Nanobody replacements against a P-II family nitrogen regulator

The target is a bacterial P-II family nitrogen regulator: MKEIRAYVQPFVLGRLVQSLMEIPGFPGMSVLDCDGFGRVLVDSGQSFDPFISKKRIEIIVEDDMVDQVVGIIVSRAHTGRPGDGRIFLFDVLESISIRTGERHSGG

The starting nanobody, numbered sequentially along the chain: EVQLVESGGGQVETGGSLRLSCQASGSWSSVGGIAWFRQRPGKEREFVATINRDIPFTTYGSSVKGRFTISRDNAKSTVYLQMNSLKPEDTAVYYCYAFLEEGSSWGQGTQVTVSS

This is the structural model for those sequences.
């Protein structure tokens, strides 16, 4: 079981969500608004707002679905220009239902 | 708008190979990526592979990883699926799918039948 955490440009979110919803058994996702900046902006001599808006996407899937979801994210979010974003993969140790207390091992 | 035409399907024995082609007509520049999906009788479409149009980035479904290879020829607006070490469970209609800037496009499908 993995968490797929992606930071993508806001304008690609609609087409990305549309493609993800087409996956049979897609578990859903969380979307957060975030503002961030990197070292490249710190080195600039120009005065402007250093924060860049992104959408943070969090998707929990079984290992056999990871490559499909990653492939869709790259296909939908790629423009070839700086600021396309990044995907991180994290191992999920355990999932616990708040309603029932039921435990599922991530591995 | 983009239209997709699959070809290269057919019948092959277990352990055999086939190469599928997906040719796009229309605006290739509007295509962000191409995927192959397949649908076995009575089942949902399942993911097979993706390739990005511009960068050398591919992903594969777990059931085909190591046996199938996706590739592209941008000059011909064509994506290929090389299928090796075929198994009876690979029997399906294979669909090409384009990720477009606005919406998506599906091909009509090509039948692959792998005999025991």
């Amino acid at each position: 079981m993995k968490e797929i955490r992606a930071y993508v440009q806001p304008f690609v979110l609609g087409r990305l969500v549309q493609s993800l919803m087409e996956i049979p058994g897609f578990p859903g996702m969380s979307v957060l608004d975030c503002d961030g900046f990197g070292r490249v902006l710190v080195d600039s001599g120009q005065s402007f707002d250093p924060f860049i808006s992104k959408k943070r996407i969090e998707i929990i899937v079984e290992d056999d679905m990871v490559d499909q979801v990653v492939g869709i994210i790259v296909s939908r979010a790629h423009t070839g220009r700086p600021g396309d974003g990044r995907i991180f993969l994290f191992d999920v140790l355990e999932s616990i239902s708040i309603r029932t207390g039921e435990r599922h091992s991530g591995g | 708008e983009v239209q997709l035409v699959e070809s290269g399907g057919g019948q092959v024995e277990t352990g055999g190979s086939l190469r599928l082609s997906c040719q796009a007509s229309g605006s290739w520049s509007s295509v962000g990526g191409i995927a192959w999906f397949r649908q076995r009788p009575g089942k949902e479409r399942e993911f097979v592979a993706t390739i990005n149009r511009d960068i050398p980035f591919t992903t594969y479904g777990s059931s085909v990883k190591g046996r199938f290879t996706i590739s592209r020829d941008n000059a011909k607006s064509t994506v290929y699926l090389q299928m090796n070490s075929l198994k009876p469970e690979d029997t399906a209609v294979y669909y090409c799918y384009a990720f477009l800037e606005e919406g998506s496009s599906w091909g009509q499908g090509t039948q692959v039948t792998v005999s025991s």

All structures here, and all judgments of whether binding rises, falls or holds, come from computation rather than measurement.

Problem. The starting design is the first template. Its I55, in CDR2, rests against target loop residue H78. What is I55→V likely to do to binding?

Solution. Likely diminish it, so the template stands. No reliable bound structure emerges. Valine is one carbon shorter and may reach H78 less well.

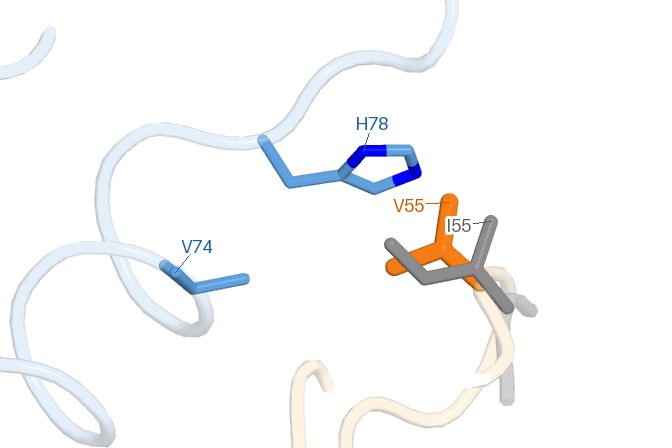
I55→V near target V74 and H78, with the old side chain gray, the new one orange and target residues blue. The close-ups each come from a single predicted structure, whose polar contacts are dashed; only those that persist from model to model count as bonds in the text.

Problem. Binder N52, in CDR2, grazes target V74, S75 and H78. If the N52→Y variant were built, would it beat the template?

Solution. Probably not; it is predicted to fall far short. Its placement on the target is uncertain, but an aromatic ring may be too large for this space.

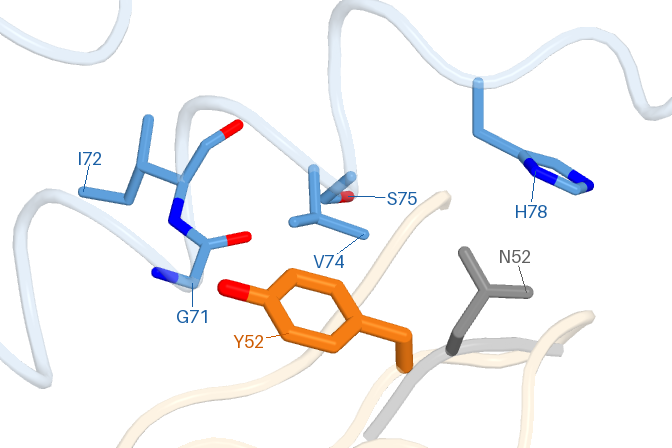
N52→Y with target G71, I72, V74, S75 and H78.

Problem. Binder T59, in CDR2, hydrogen-bonds to the backbone of target D67 and lies against D67 and G71. A colleague thinks T59→W binds more poorly than the template. Is that true?

Solution. Yes, predicted binding is much weaker, with no dependable pose. Tryptophan lacks the hydroxyl and probably crowds a site very close to the target helix.

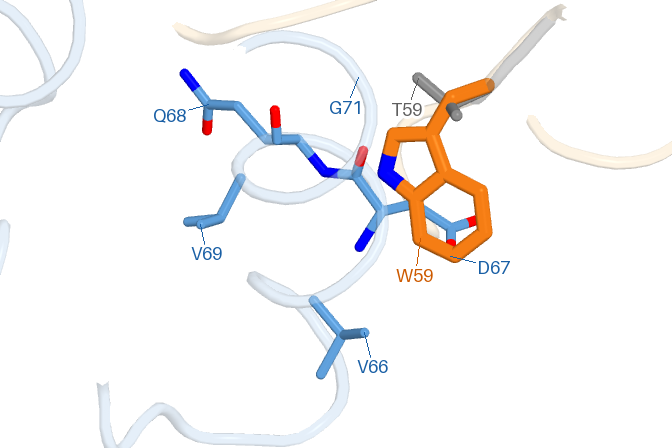
T59→W overlaid on the template's pose, with target D67, Q68 and G71.

Problem. T59→Q puts an amide in place of the same threonine beside target D67 and G71. Would this swap improve our hit?

Solution. No, it is a large predicted setback, and the complex cannot be modelled reliably. Glutamine can hydrogen-bond, but its polar end probably extends too far to stand in for the hydroxyl.

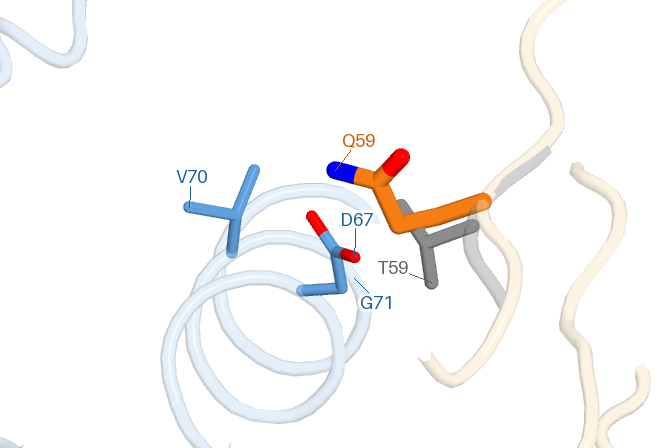
T59→Q with target D67, V70 and G71.

Problem. In the binder's CDR3, F99 sits against target I72, S75 and R76, while E101 brushes target R15. Rate F99→S/E101→G as a modification.

Solution. Very harmful, most likely. No clear binding arrangement is found. Serine gives up a broad nonpolar surface, and glycine removes a charge and may loosen the loop. Either could be responsible.

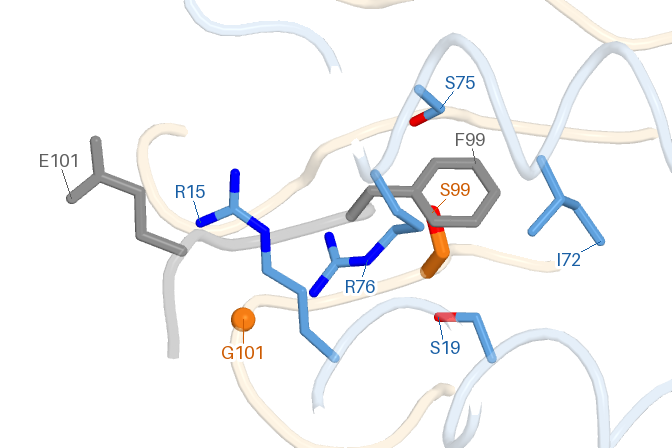
F99→S/E101→G with target R15, S19, I72, S75 and R76.

Problem. F99→I offers target I72, S75 and R76 an aliphatic side chain instead of a ring. Can I order it without worrying about losing binding?

Solution. No, binding likely drops sharply, and the pose is unresolved. Being hydrophobic seems insufficient: isoleucine is shorter and branches next to the backbone, which may fit this patch badly.

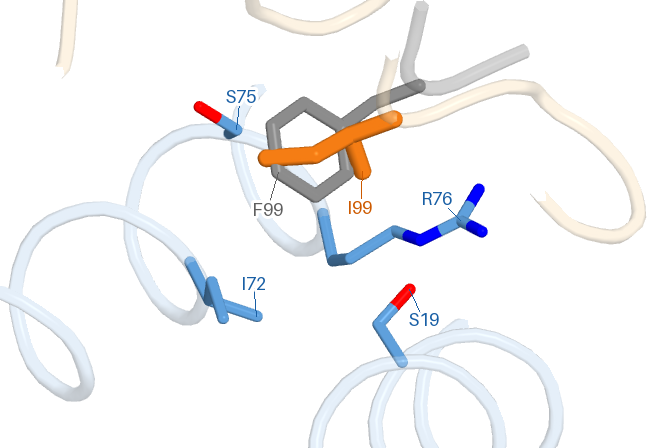
F99→I with target S19, I72, S75 and R76.

Problem. Binder T50, in CDR2, touches target G71, and binder Y97, at the base of CDR3, hydrogen-bonds to target E22. What is T50→Y/Y97→K likely to do to binding?

Solution. Likely diminish it greatly. No trustworthy complex results. Lysine could in principle pair with E22, but it sacrifices an aromatic surface, while tyrosine may collide with the helix at G71. The two effects cannot be separated.

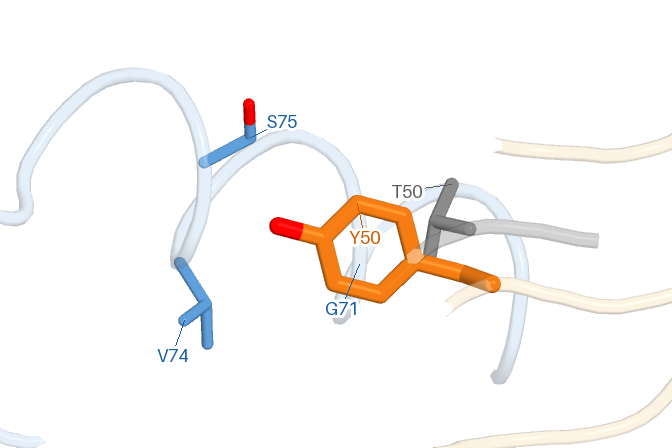
T50→Y with target G71, V74 and S75.

Problem. Binder F99 still covers target I72, S75 and R76. If F99→L were built, would it outdo the template?

Solution. Probably not; it is predicted to fall short. L99 keeps I72 and R76 but misses S75, and binder T59 loses touch with target G71. Leucine apparently fills only part of the ring's space.

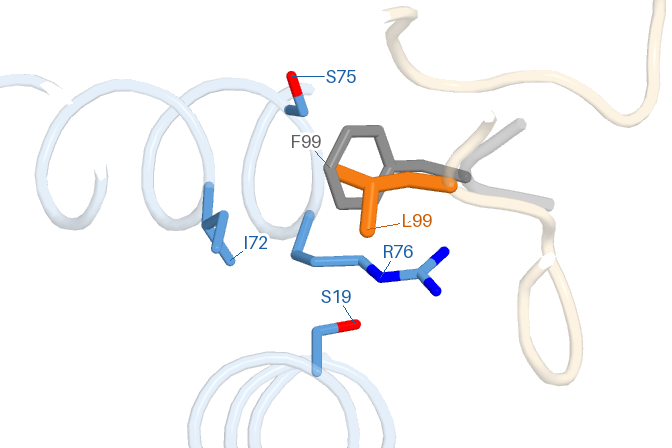
F99→L with target S19, I72, S75 and R76.

Problem. F99→H presents a different ring to target I72, S75 and R76. My colleague expects poorer binding than the template's. What is your opinion?

Solution. The prediction agrees, by a wide margin, and yields no settled pose. Histidine is smaller and more polar, probably a poor partner for I72 and the hydrocarbon stem of R76.

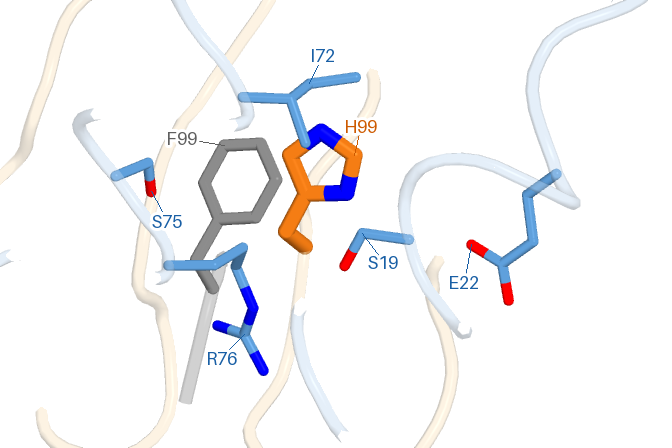
F99→H with target S19, E22, I72, S75 and R76.

Problem. Y97→W/F99→M alters both the binder's hydrogen-bond partner for target E22 and its cover over target I72, S75 and R76. Would it improve our hit?

Solution. Yes, a large predicted improvement, and it becomes the template. W97 lies against target S19, E22 and I72. M99 keeps the old contacts, adds S19 and makes a backbone hydrogen bond to R76, while binder G103 loses its own. Binder F37 now meets target Q68, and binder S104 hydrogen-bonds to E22. A broad indole and a long, flexible methionine plausibly fill the space between the target helices better, though neither can be credited alone.

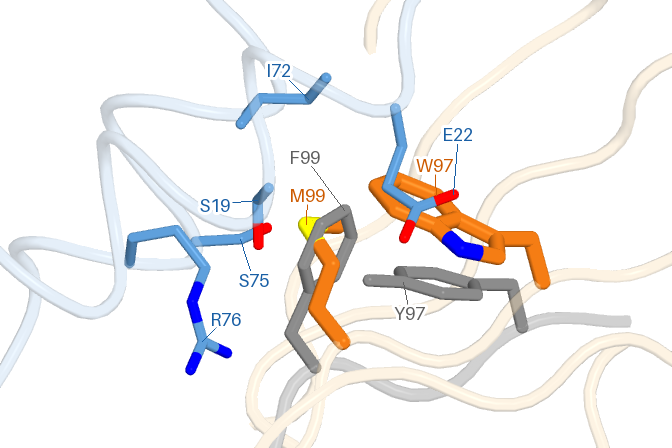
Y97→W/F99→M with target S19, E22, I72, S75 and R76.

Problem. In this template, binder T59 touches target D67 and hydrogen-bonds to its backbone. Rate T59→S.

Solution. Harmful, most likely, so T59 stays. Serine preserves both interactions and binder T50 gains contact with target G71, but binder S104 loses its bond to target E22. The local contacts do not explain the decline; threonine's methyl group may help hold the hydroxyl in position.

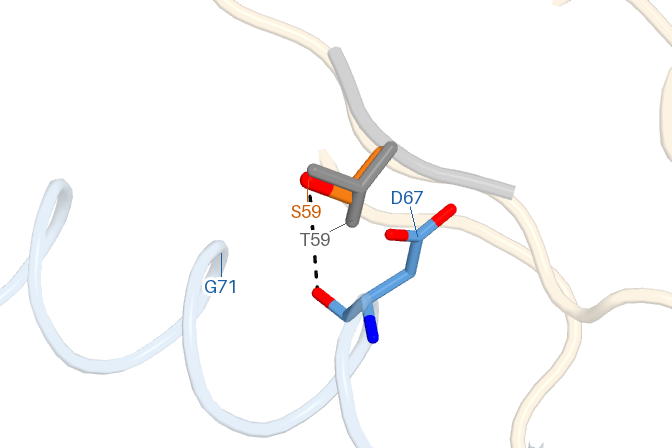
T59→S with target D67 and G71.

Problem. Binder G32, in CDR1, scarcely reaches target S75 and R76. Binder L100, in CDR3, makes a backbone hydrogen bond to R76. Can I order G32→D/L100→V without fear of losing binding?

Solution. Yes, binding is predicted to improve, and this becomes the template. D32 forms salt bridges with target R15 and R76 and rests against R76. V100 retains the backbone bond, and binder G103 regains one to R76 as M99 loses its own. A carboxylate between two arginines is the likely benefit, although valine may contribute.

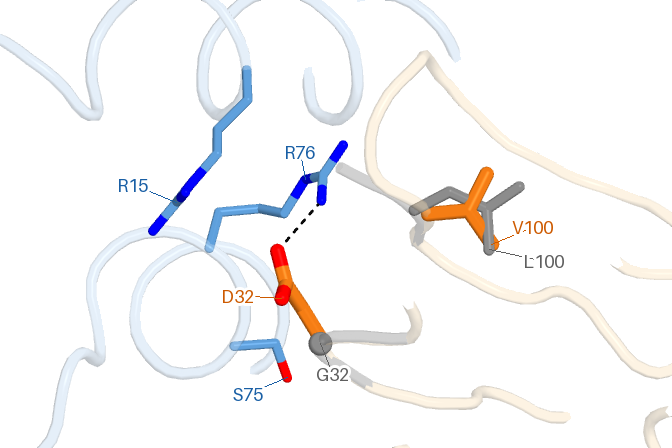
G32→D/L100→V with target R15, S75 and R76.

Problem. Binder N52 lightly touches target V74, S75 and H78, and binder I55 leans on H78. What is N52→D/I55→M likely to do to binding?

Solution. Likely weaken it severely, so the template is unchanged. No credible pose is obtained. Burying a charge beside V74 could be costly, and methionine may support H78 less well than isoleucine, but the pair leaves the cause open.

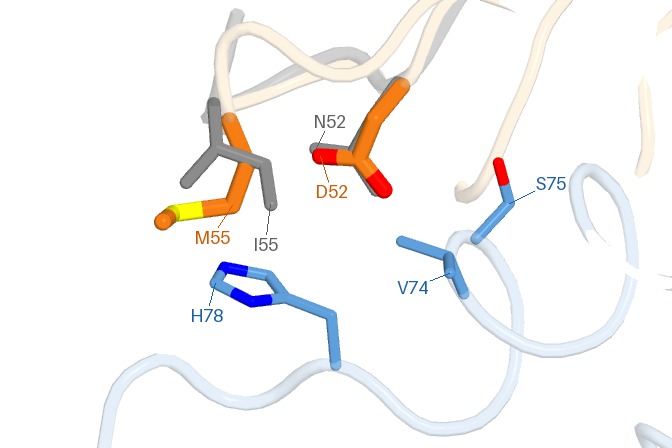
N52→D/I55→M overlaid on the template's pose, with target V74, S75 and H78.

Problem. Binder N52 remains at the edge of contact with target V74, S75 and H78. Would an N52→V variant beat the template?

Solution. Most likely, yes, and it is carried forward as the new template. V52 settles against V74 and S75. A compact nonpolar side chain seems to suit this spot, consistent with the poor showing of bulky tyrosine and of the variant containing aspartate.

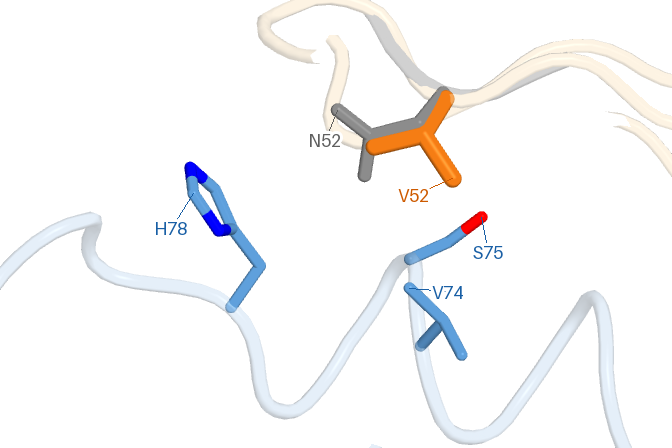
N52→V with target V74, S75 and H78.

Problem. In CDR2, binder I55 contacts target H78 and binder F57 covers target V70 and V74. Is my colleague correct that I55→L/F57→W binds more poorly than the template?

Solution. Yes, much more poorly by prediction, and it is set aside. L55 keeps H78, and W57 adds target G71 to V70 and V74. Binder W97 also gains contact with target S19, and binder W106 a hydrogen bond to target E22. These contacts do not account for the loss, though the new shapes may strain the loop.

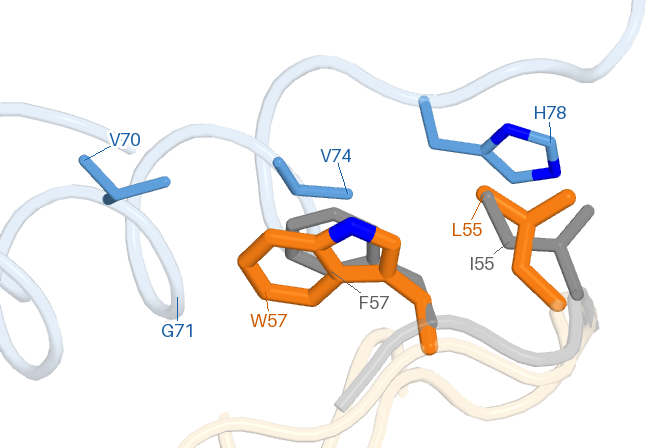
I55→L/F57→W with target V70, G71, V74 and H78.

Problem. Binder G33 in CDR1 and I51 in CDR2 each make only glancing contact with target S75. Would switching to G33→Q/I51→L improve our hit?

Solution. No, it is a major predicted setback, and the template stays. Q33 presses on S75, L51 has no persistent target contact, and binder T59 gains a hydrogen bond to target D67. However, binder D32 loses its salt bridge to target R15 and its packing against S75 and R76. The added side chain at 33 may displace its neighbor, although L51 could share the blame.

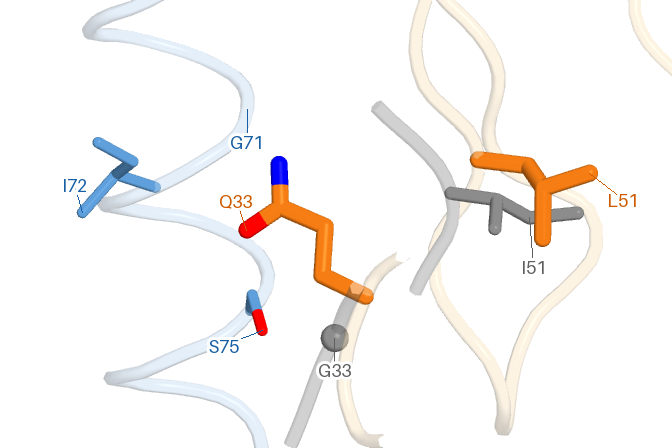
G33→Q/I51→L with target G71, I72 and S75.

Problem. Binder D32 pairs with target R15 and R76 and lies against S75 and R76. Binder S104, in CDR3, hydrogen-bonds to target E22. Rate D32→N/S104→F.

Solution. Harmful, most likely, so neither is kept. N32 makes only a hydrogen bond to R76, and F104 rests on target Q18 and E22 without the serine's bond. Binder W97 gains contact with target S19 but loses a hydrogen bond it made to E22 in the template. The extra packing apparently cannot repay the lost charge pairs and hydrogen bonds.

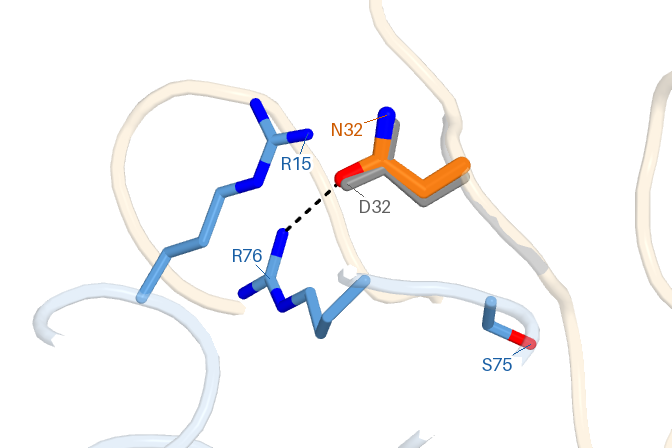
D32→N with target R15, S75 and R76.

Problem. Binder W97 hydrogen-bonds to target E22 and lies against E22 and I72, while binder G103 makes a backbone hydrogen bond to target R76. Can I order W97→M/G103→Y without losing binding?

Solution. Yes, predicted binding holds about steady, and the template is retained. M97 has no lasting target contact, and Y103 keeps the backbone bond. Binder E101 takes over V100's backbone bond to R76, and binder E102 meets target R15. The contacts of binder F37 with target Q68 and binder M99 with target S19 disappear. A rearranged CDR3 may compensate for the missing indole.

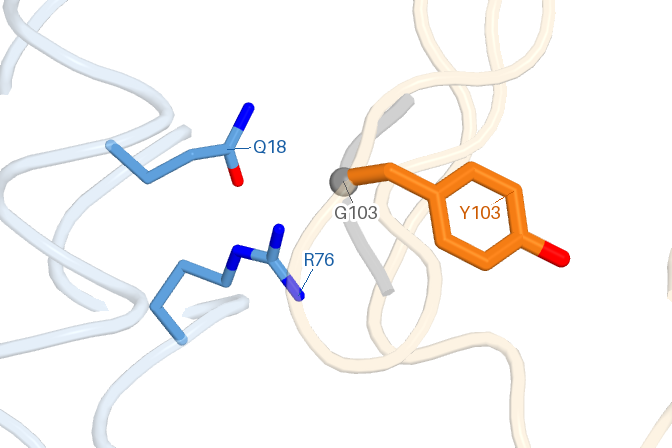
G103→Y with target Q18 and R76.

The best design overall carries G32→D/N52→V/Y97→W/F99→M/L100→V. It is predicted to bind far better than the starting design, with a confidently modelled interface.

Its sequence is: EVQLVESGGGQVETGGSLRLSCQASGSWSSVDGIAWFRQRPGKEREFVATIVRDIPFTTYGSSVKGRFTISRDNAKSTVYLQMNSLKPEDTAVYYCWAMVEEGSSWGQGTQVTVSS

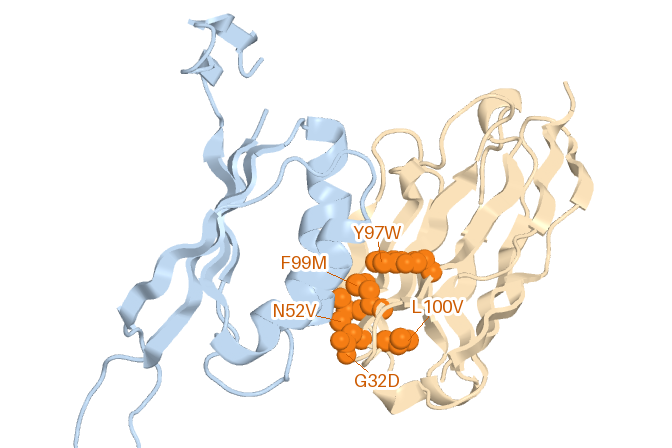
The whole final complex, with the target pale blue, the binder pale orange and side chains that differ from the start as orange spheres.

The predictions favor a binder that fits closely along the target helix from D67 to R76 and reaches across to R15, S19 and E22. In CDR3, they favor methionine at 99 over target S19, I72, S75 and R76, together with tryptophan at 97, although the tryptophan proves dispensable in a variant with Y103. Backbone hydrogen bonds from binder 100 and 103 hold target R76, and binder S104 bonds to target E22. In CDR1, they favor aspartate at 32 facing target R15 and R76, with glycine beside it.

In CDR2, the preference is for compact valine at 52 against target V74 and S75, isoleucine at 55 against H78, phenylalanine at 57 over V70 and V74, and threonine at 50 and 59 beside G71 and D67. Binder framework residues F37 and F47 rest on target Q68, and binder K65 pairs with target D67.

The predictions argue against bulk at binder positions 52 and 59, trimming I55 or T59, and shorter or polar side chains at 99. From paired replacements, they also suggest avoiding enlargement at 33, 50 or 57, a charge at 52, and loss of the charge at 32. Added contacts alone do not ensure better predicted binding.